The site on this ACT domain-containing protein from a Saprospiraceae bacterium poses a mixed chemical problem. A run of loop and strand presents hydrophobic side chains interleaved with charged ones, along with exposed backbone, so a binder has to cover the greasy parts without stranding the polar groups. All structures and effects described here come from a prediction model and may not reflect real binding.

Target: MDKKIRLHQLNFPIGITQLPLTEPIPHWVFDSPFFQLVRTPDECSVVCAMEYFPDKLIVEPRWKGFYVEGPLDFSLTGILHQITSPLAKAAIPIFAISTFLTDYVLVREMDWGRAIEALGQAGMEVLD

Starting nanobody: QVQLVESGGGLVQAGGSLRLSCAASGRTSSIYLMGWFRQAPGKEREFVAAILLSSGYTYYADSVKGRFTISRDNAKNTVYLQMNSLKPEDTAVYYCAALDRDAYYIEDEGVTYWGQGTQVTVSS

This is the structural model for those sequences.
């Protein structure tokens, strides 16, 4: 399959935090139109659009994201590798989220310009 | 295992400025967030300002927004609180606080290490 990877920008800033395992998931998580909740035996990890986090919660702020134009067939291999390899060569930290339909990649807002450049050099354009 | 040392407190007239410093020493690699709380006589200790050491992102209590600025020098393991346009109600003991990665919220109960406190007195 020779389809080019097409990437689309998320148009809102994102925050990443953790919540206590001993407490119920707070309602505000579900108010975000984009969220990820992952619970393991060791952590409760939460990703939301920045505006939905309550005051005083410690948050890793101002991430920007893009996703692969999908749906991606489950038989495909190397999609996330093709995206993350040029970012790694540029020393850009990422946060990756895989969903049923596609892959999302987050970078810090301060790294966005460098990320777009690195992806472009690798033949991948991030569309609005 | 972490020691916090404040400096810069004192007496100042209303409308004036002060700059507080807090230097961290010891096993500082575990510290995720540093900041300031304050306690006025007869009141509970309250949050003032904090900064994430990873990103430089800042948090402020509503009562100090626009007047106080928190900053950091990671090479010196030091945070600063620039206090401008001081009011008599800012009179309090100011405590440096450090939170490790076990903290979820910026609140008194989440603080891992406290400084000894420095007095700030704002006269009318």
């Amino acid at each position: 399959m020779d389809k080019k990877i097409r990437l689309h920008q998320l148009n809102f800033p994102i925050g990443i935090t953790q919540l206590p395992l001993t407490e119920p998931i707070p309602h505000w998580v579900f108010d975000s139109p984009f969220f990820q909740l992952v619970r393991t035996p060791d952590e409760c990890s939460v990703v939301c659009a920045m505006e939905y986090f309550p005051d005083k919660l410690i948050v890793e702020p101002r991430w920007k994201g893009f996703y692969v134009e999908g749906p991606l067939d489950f038989s495909l291999t190397g999609i996330l590798h093709q995206i993350t390899s040029p970012l790694a060569k540029a020393a850009i930290p990422i946060f990756a989220i895989s969903t049923f339909l596609t892959d999302y990649v987050l970078v810090r807002e301060m790294d966005w310009g460098r990320a777009i450049e690195a992806l472009g050099q690798a033949g991948m354009e991030v569309l609005d | 295992q972490v020691q916090l040392v404040e400096s810069g407190g004192g007496l100042v007239q209303a409308g004036g400025s002060l700059r507080l410093s807090c230097a961290a020493s010891g096993r500082t690699s575990s510290i995720y967030l540093m900041g300031w709380f304050r306690q006025a006589p007869g009141k509970e200790r309250e949050f003032v300002a904090a900064i994430l050491l990873s990103s430089g992102y800042t948090y402020y209590a509503d009562s100090v927004k626009g007047r106080f600025t928190i900053s950091r020098d990671n090479a010196k393991n030091t945070v600063y609180l620039q206090m401008n346009s001081l009011k008599p109600e800012d009179t309090a003991v100011y405590y440096c606080a450090a939170l490790d990665r076990d903290a979820y919220y910026i609140e008194d109960e989440g603080v891992t290490y406290w400084g000894q406190g420095t007095q700030v007195t704002v006269s009318s």

Numbering runs sequentially along each chain, with no antibody scheme. Each round is compared with the parent, the best design up to that point.

## Round 1: Y57R/I106V

For Y57R/I106V, we'd expect stronger binding than the starting design's. In CDR2, Arg57 lies against target Pro61 as the tyrosine did. In CDR3, Val106 keeps the isoleucine's backbone hydrogen bond to target Lys56 and its contact with Ile58. The gains are nearby: binder Ser55 reaches Pro61, and binder Tyr59 meets Lys56 and hydrogen-bonds to the backbone of target Leu57. CDR2 seems to settle more closely, and both changes are carried forward.

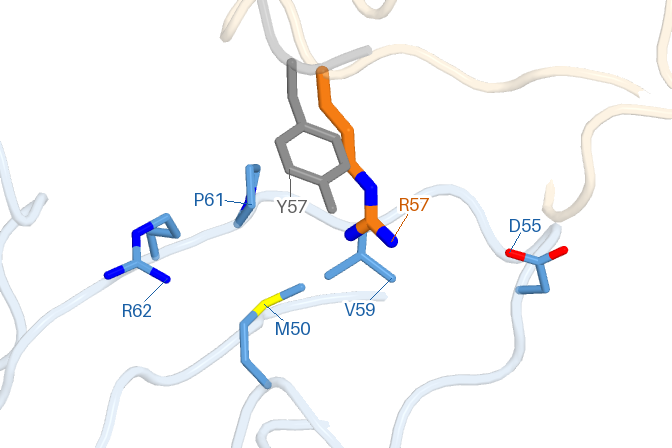
Y57R near target Asp55, Val59 and Pro61, with the old side chain gray, the new one orange and target residues blue. Each close-up shows one of several predicted models, with close polar atoms joined by dashes; the discussion ignores those that don't recur across predictions.

## Round 2: Y59D/Y104K

Frankly, Y59D/Y104K looks like a large step backward in predicted binding, and the model cannot place it reliably. In the parent, binder Tyr59 rests on target Lys56 and Leu57 and hydrogen-bonds to the backbone of Leu57 and Val59. Tyr104, in CDR3, covers target Gln18, Leu19 and Pro20. Charged side chains are probably poor substitutes for either ring.

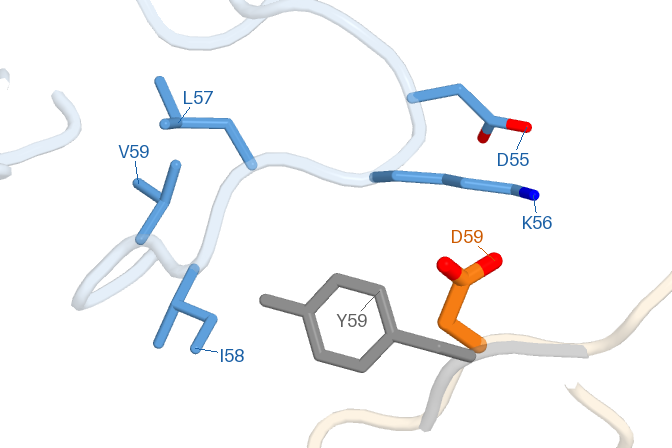
Y59D laid onto the parent's pose, beside target Asp55 through Val59.

## Round 3: L52V/Y59R

Set against the parent, L52V/Y59R is computed to be far worse, with no trustworthy docking. Binder Leu52, in CDR2, normally leans on target Glu60, which the shorter valine may not reach. Arginine at 59 can donate hydrogen bonds, but may lack the rigid shape that positions the tyrosine's hydroxyl.

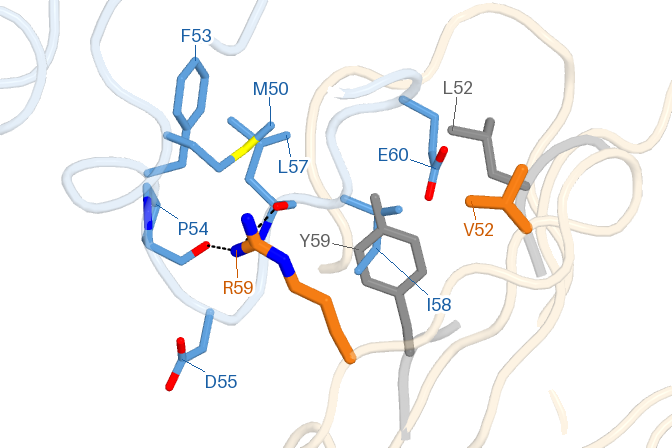
L52V/Y59R with target Asp55, Leu57, Ile58 and Glu60.

## Round 4: Y105L/V106I

Predicted affinity after Y105L/V106I turns out much lower. In CDR3, Tyr105 spans target Lys56 and Leu57, whereas leucine reaches only Leu57. Ile106 still touches target Ile58 but loses the backbone bond to Lys56, and binder Tyr59 also leaves that lysine. Isoleucine made this bond in the starting design, so I suspect the missing ring contributes.

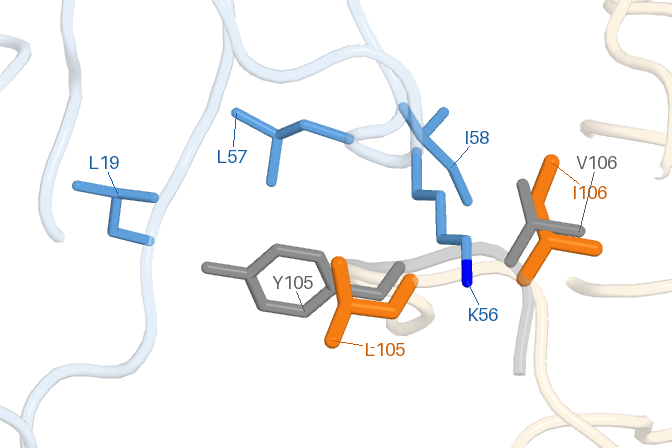
Y105L/V106I with target Lys56, Leu57 and Ile58.

## Round 5: L33Y/Y104H

With L33Y/Y104H, the modelled binder holds the target far less firmly and finds no convincing orientation. Leu33, in CDR1, sits on target Ile58 in the parent, where a tyrosine might crowd it. Histidine at 104 offers a smaller, more polar cover for target Leu19 and Pro20. Either change could be responsible.

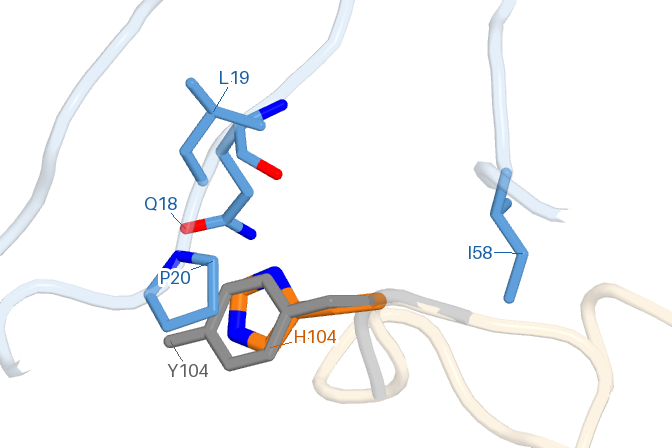
Y104H with target Gln18, Leu19, Pro20 and Ile58.

## Round 6: S55A

For S55A, expected binding is higher. Serine and alanine at this CDR2 position both touch target Pro61, so the contacts alone don't explain it. A proline ring offers a hydroxyl no partner, and removing that group plausibly lowers the cost of shedding water. This is a lone change, so Ala55 earns the credit and joins the parent.

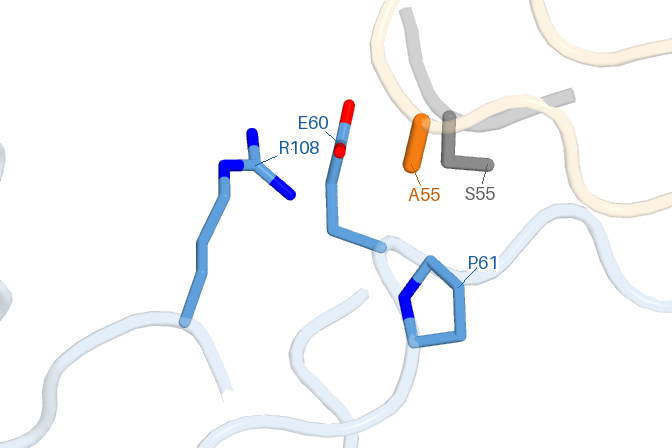
S55A with target Glu60, Pro61 and Arg108.

## Round 7: Y32L/R57Y

We'd expect Y32L/R57Y to bind much more weakly than the parent. In CDR1, Tyr32 contacts target Ile58 and Glu60 and hydrogen-bonds to the latter, while leucine keeps only Ile58. Tyr57 meets target Pro61 just as arginine does. The visible loss is at position 32, but the reversion at 57 may matter as much.

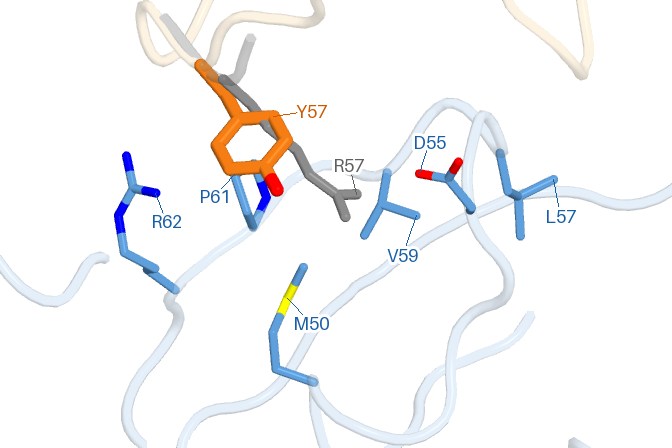
R57Y with target Asp55, Val59, Pro61 and Arg62.

## Round 8: Y32W/R101W

Y32W/R101W looks like a major setback, with no dependable predicted complex. Tryptophan at binder 32 lacks the hydroxyl that reaches target Glu60. Arg101, in CDR3, bonds to target Gln18 through its backbone, which tryptophan could do in principle, so added bulk or altered loop shape is a reasonable guess.

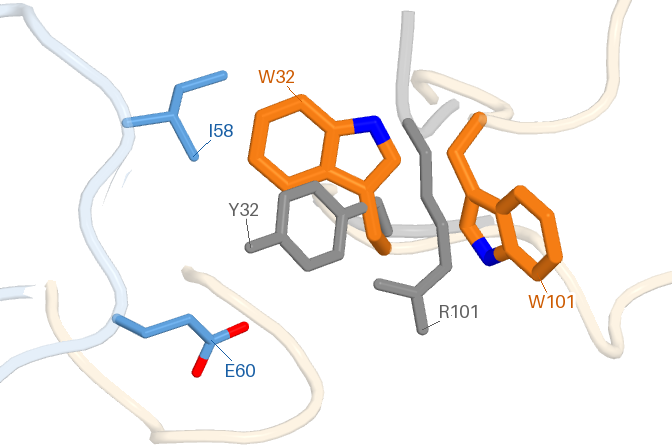
Y32W/R101W laid onto the parent's pose, near target Ile58 and Glu60.

## Round 9: Y59W/V106M

The computed comparison puts Y59W/V106M far below the parent, with its placement unresolved. Tryptophan keeps binder position 59 aromatic, but probably cannot reproduce the tyrosine's bonds to the target backbone. Methionine also replaces the compact Val106 with a long, flexible chain beside target Ile58.

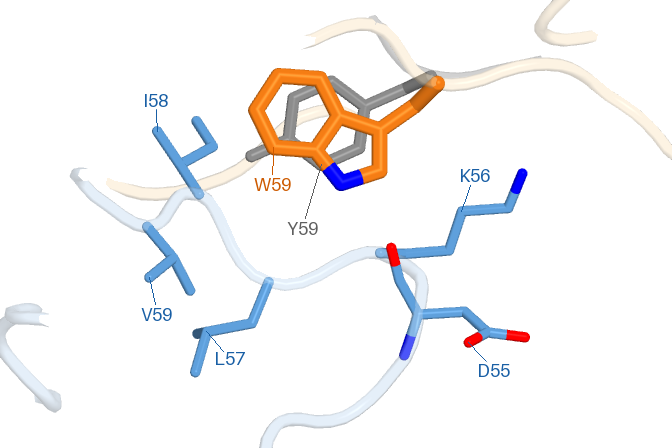
Y59W laid onto the parent's pose, beside target Asp55 through Val59.

## Round 10: Y32R/A103T

Modelled affinity following Y32R/A103T comes out lower. Binder Arg32 forms a salt bridge with target Glu60 but gives up the tyrosine's packing on Ile58. In CDR3, Thr103 meets Ile58, which alanine only grazed. An exposed salt bridge competes with water and may not repay the lost packing.

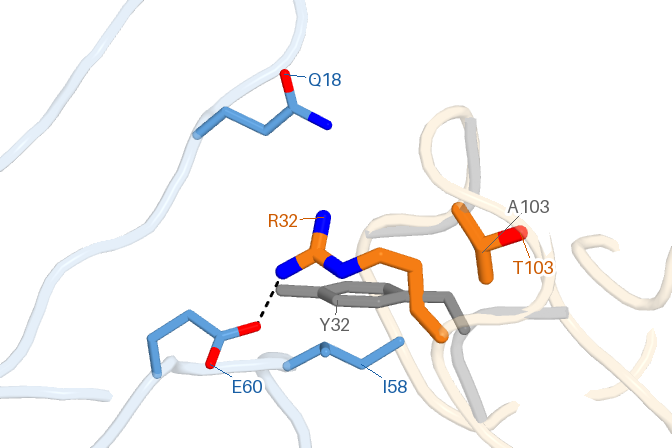
Y32R/A103T with target Gln18, Ile58 and Glu60.

## Round 11: A55S/R57Y

With A55S/R57Y, the binder is predicted to grip much less firmly. Tyr57 stays on target Pro61, but Ser55 only brushes it, and binder Tyr59 loses both its Lys56 contact and its bond to the Leu57 backbone. Those contacts appeared in round 1 and vanish here despite Val106 remaining, which suggests that Arg57 helps seat CDR2.

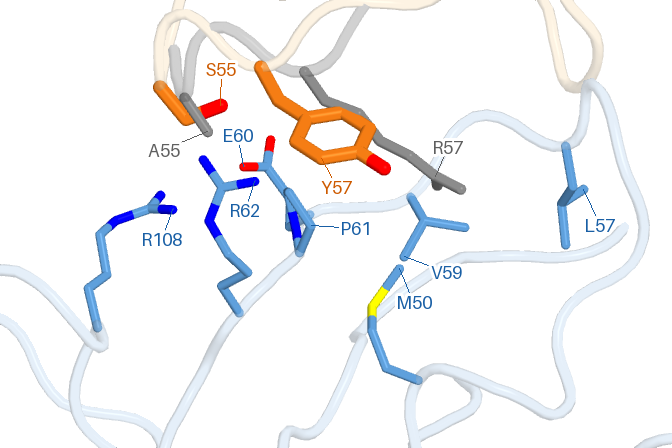
A55S/R57Y with target Leu57, Val59, Pro61 and Arg108.

## Round 12: Y32Q/T58P

For Y32Q/T58P, computed binding is higher. Binder Gln32 keeps the contact with target Ile58 and drops those with Glu60, so the hydrogen bond missing in round 7 appears dispensable. Binder position 58 makes no lasting target contact as either threonine or proline. The contacts leave the gain unexplained, though proline may stiffen CDR2 between Arg57 and Tyr59. Both changes are carried forward.

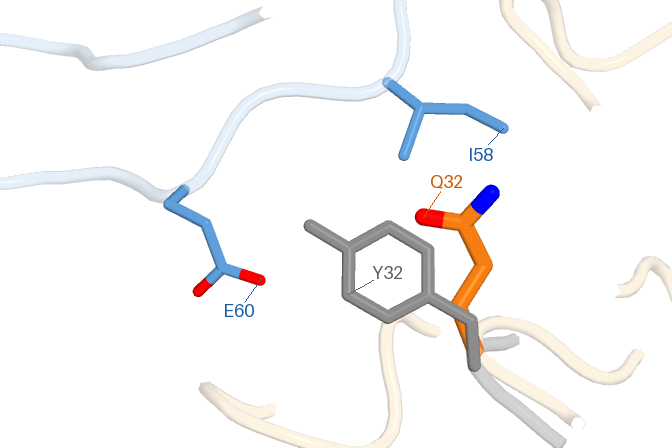
Y32Q with target Ile58 and Glu60.

## Round 13: S54V/L99Y

For S54V/L99Y, we'd expect weaker binding. Valine cannot make the hydrogen bond from Ser54, in CDR2, to target Glu60, while CDR3 position 99 only skims Ile58 either way. Binder Gln32 and Leu52 lose their packing, and Arg57 loses the bond it makes in this parent to the target Leu57 backbone. Binder Val106 gains contact with target Lys56 and Glu107 forms a salt bridge to it, apparently without compensating.

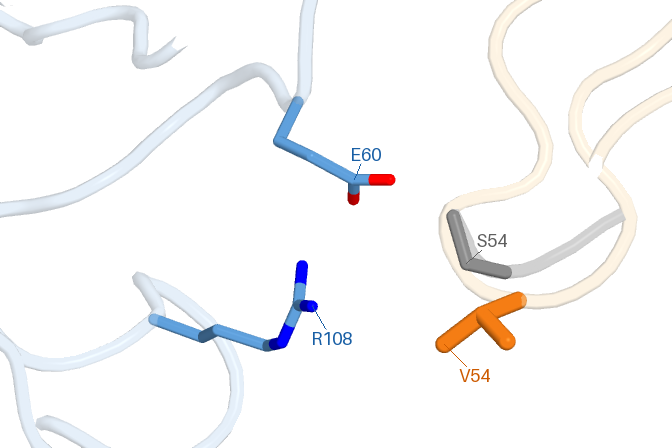
S54V with target Glu60 and Arg108.

## Round 14: A55S/V106I

A55S/V106I looks like a step backward in the model. Ser55 still touches target Pro61, and Ile106 keeps the valine's contacts while adding packing on Lys56. Binder Arg57, however, loses its bond to the target backbone. The result agrees with the preference for alanine in round 6, so isoleucine's share is uncertain.

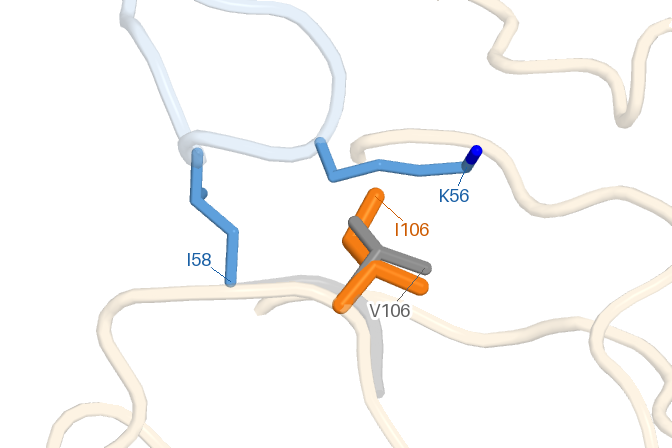
V106I with target Lys56 and Ile58.

## Round 15: A55F/Y104F

Against the parent, A55F/Y104F is predicted to be far worse. Phe55 extends from target Pro61 to Glu60, Trp63 and Arg108, and its backbone bonds to Arg62. Phe104 retains the tyrosine's packing and its backbone bond to target Ile58. These contacts don't account for the drop. The ring at 55 may shield charges from water, or the hydroxyl at 104 may matter.

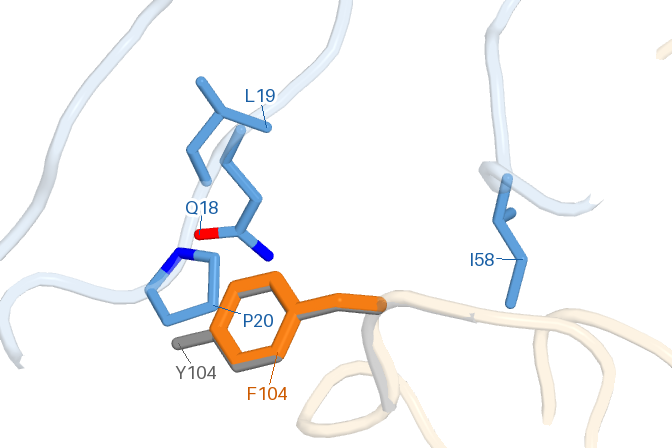
Y104F with target Gln18, Leu19, Pro20 and Ile58.

## Round 16: Y104I/V106L

Expected affinity after Y104I/V106L is lower. Ile104 still covers target Gln18, Leu19 and Pro20, Leu106 still meets Ile58, and both keep their backbone bonds. Binder Tyr105 gains contact with target Pro20, but Arg57 again loses its bond to Leu57. Reshaping CDR3 may shift how CDR2 sits.

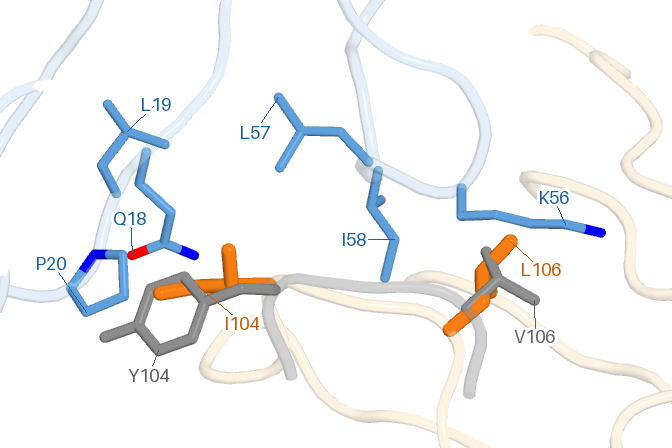
Y104I/V106L with target Leu19, Pro20, Lys56 and Ile58.

## What the target wants

The best design comes from round 12 and carries Y32Q/S55A/Y57R/T58P/I106V. It is predicted to bind far better than the starting nanobody, although the modelled interface is only moderately certain.

Final nanobody: QVQLVESGGGLVQAGGSLRLSCAASGRTSSIQLMGWFRQAPGKEREFVAAILLSAGRPYYADSVKGRFTISRDNAKNTVYLQMNSLKPEDTAVYYCAALDRDAYYVEDEGVTYWGQGTQVTVSS

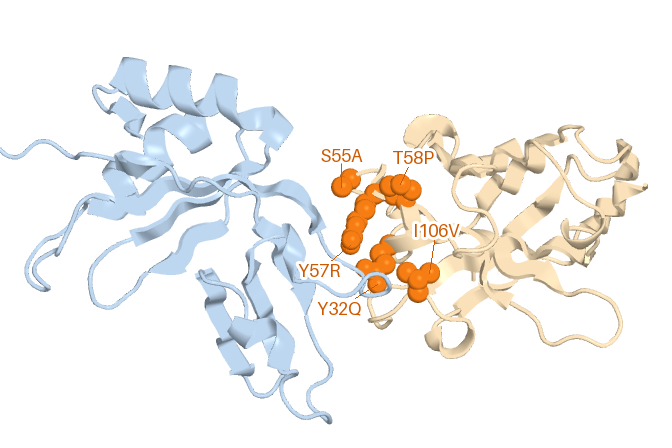
The final complex, with the target pale blue, the binder pale orange and side chains that differ from the start as orange spheres.

The predictions favor a binder that engages the target backbone from Lys56 to Val59, using the main chain of residues 104 and 106 and hydrogen bonds from Arg57 and Tyr59. Around that, they favor tyrosines at 104 and 105 over target Leu19, Pro20 and Leu57, with Leu33, Gln32 and a compact Val106 against Ile58. Target Glu60 seems well served by binder Leu52 and the Ser54 hydroxyl, and Pro61 by a small, nonpolar Ala55, while Pro58 may support CDR2 from behind.

The predictions discourage replacing the tyrosines at 59, 104 and 105, restoring tyrosine at 57, or adding bulk at 55 and 106, though each was tested only alongside another change. Extra contacts and salt bridges are no assurance of a predicted gain, particularly when hydrogen bonds to the target backbone are lost along the way.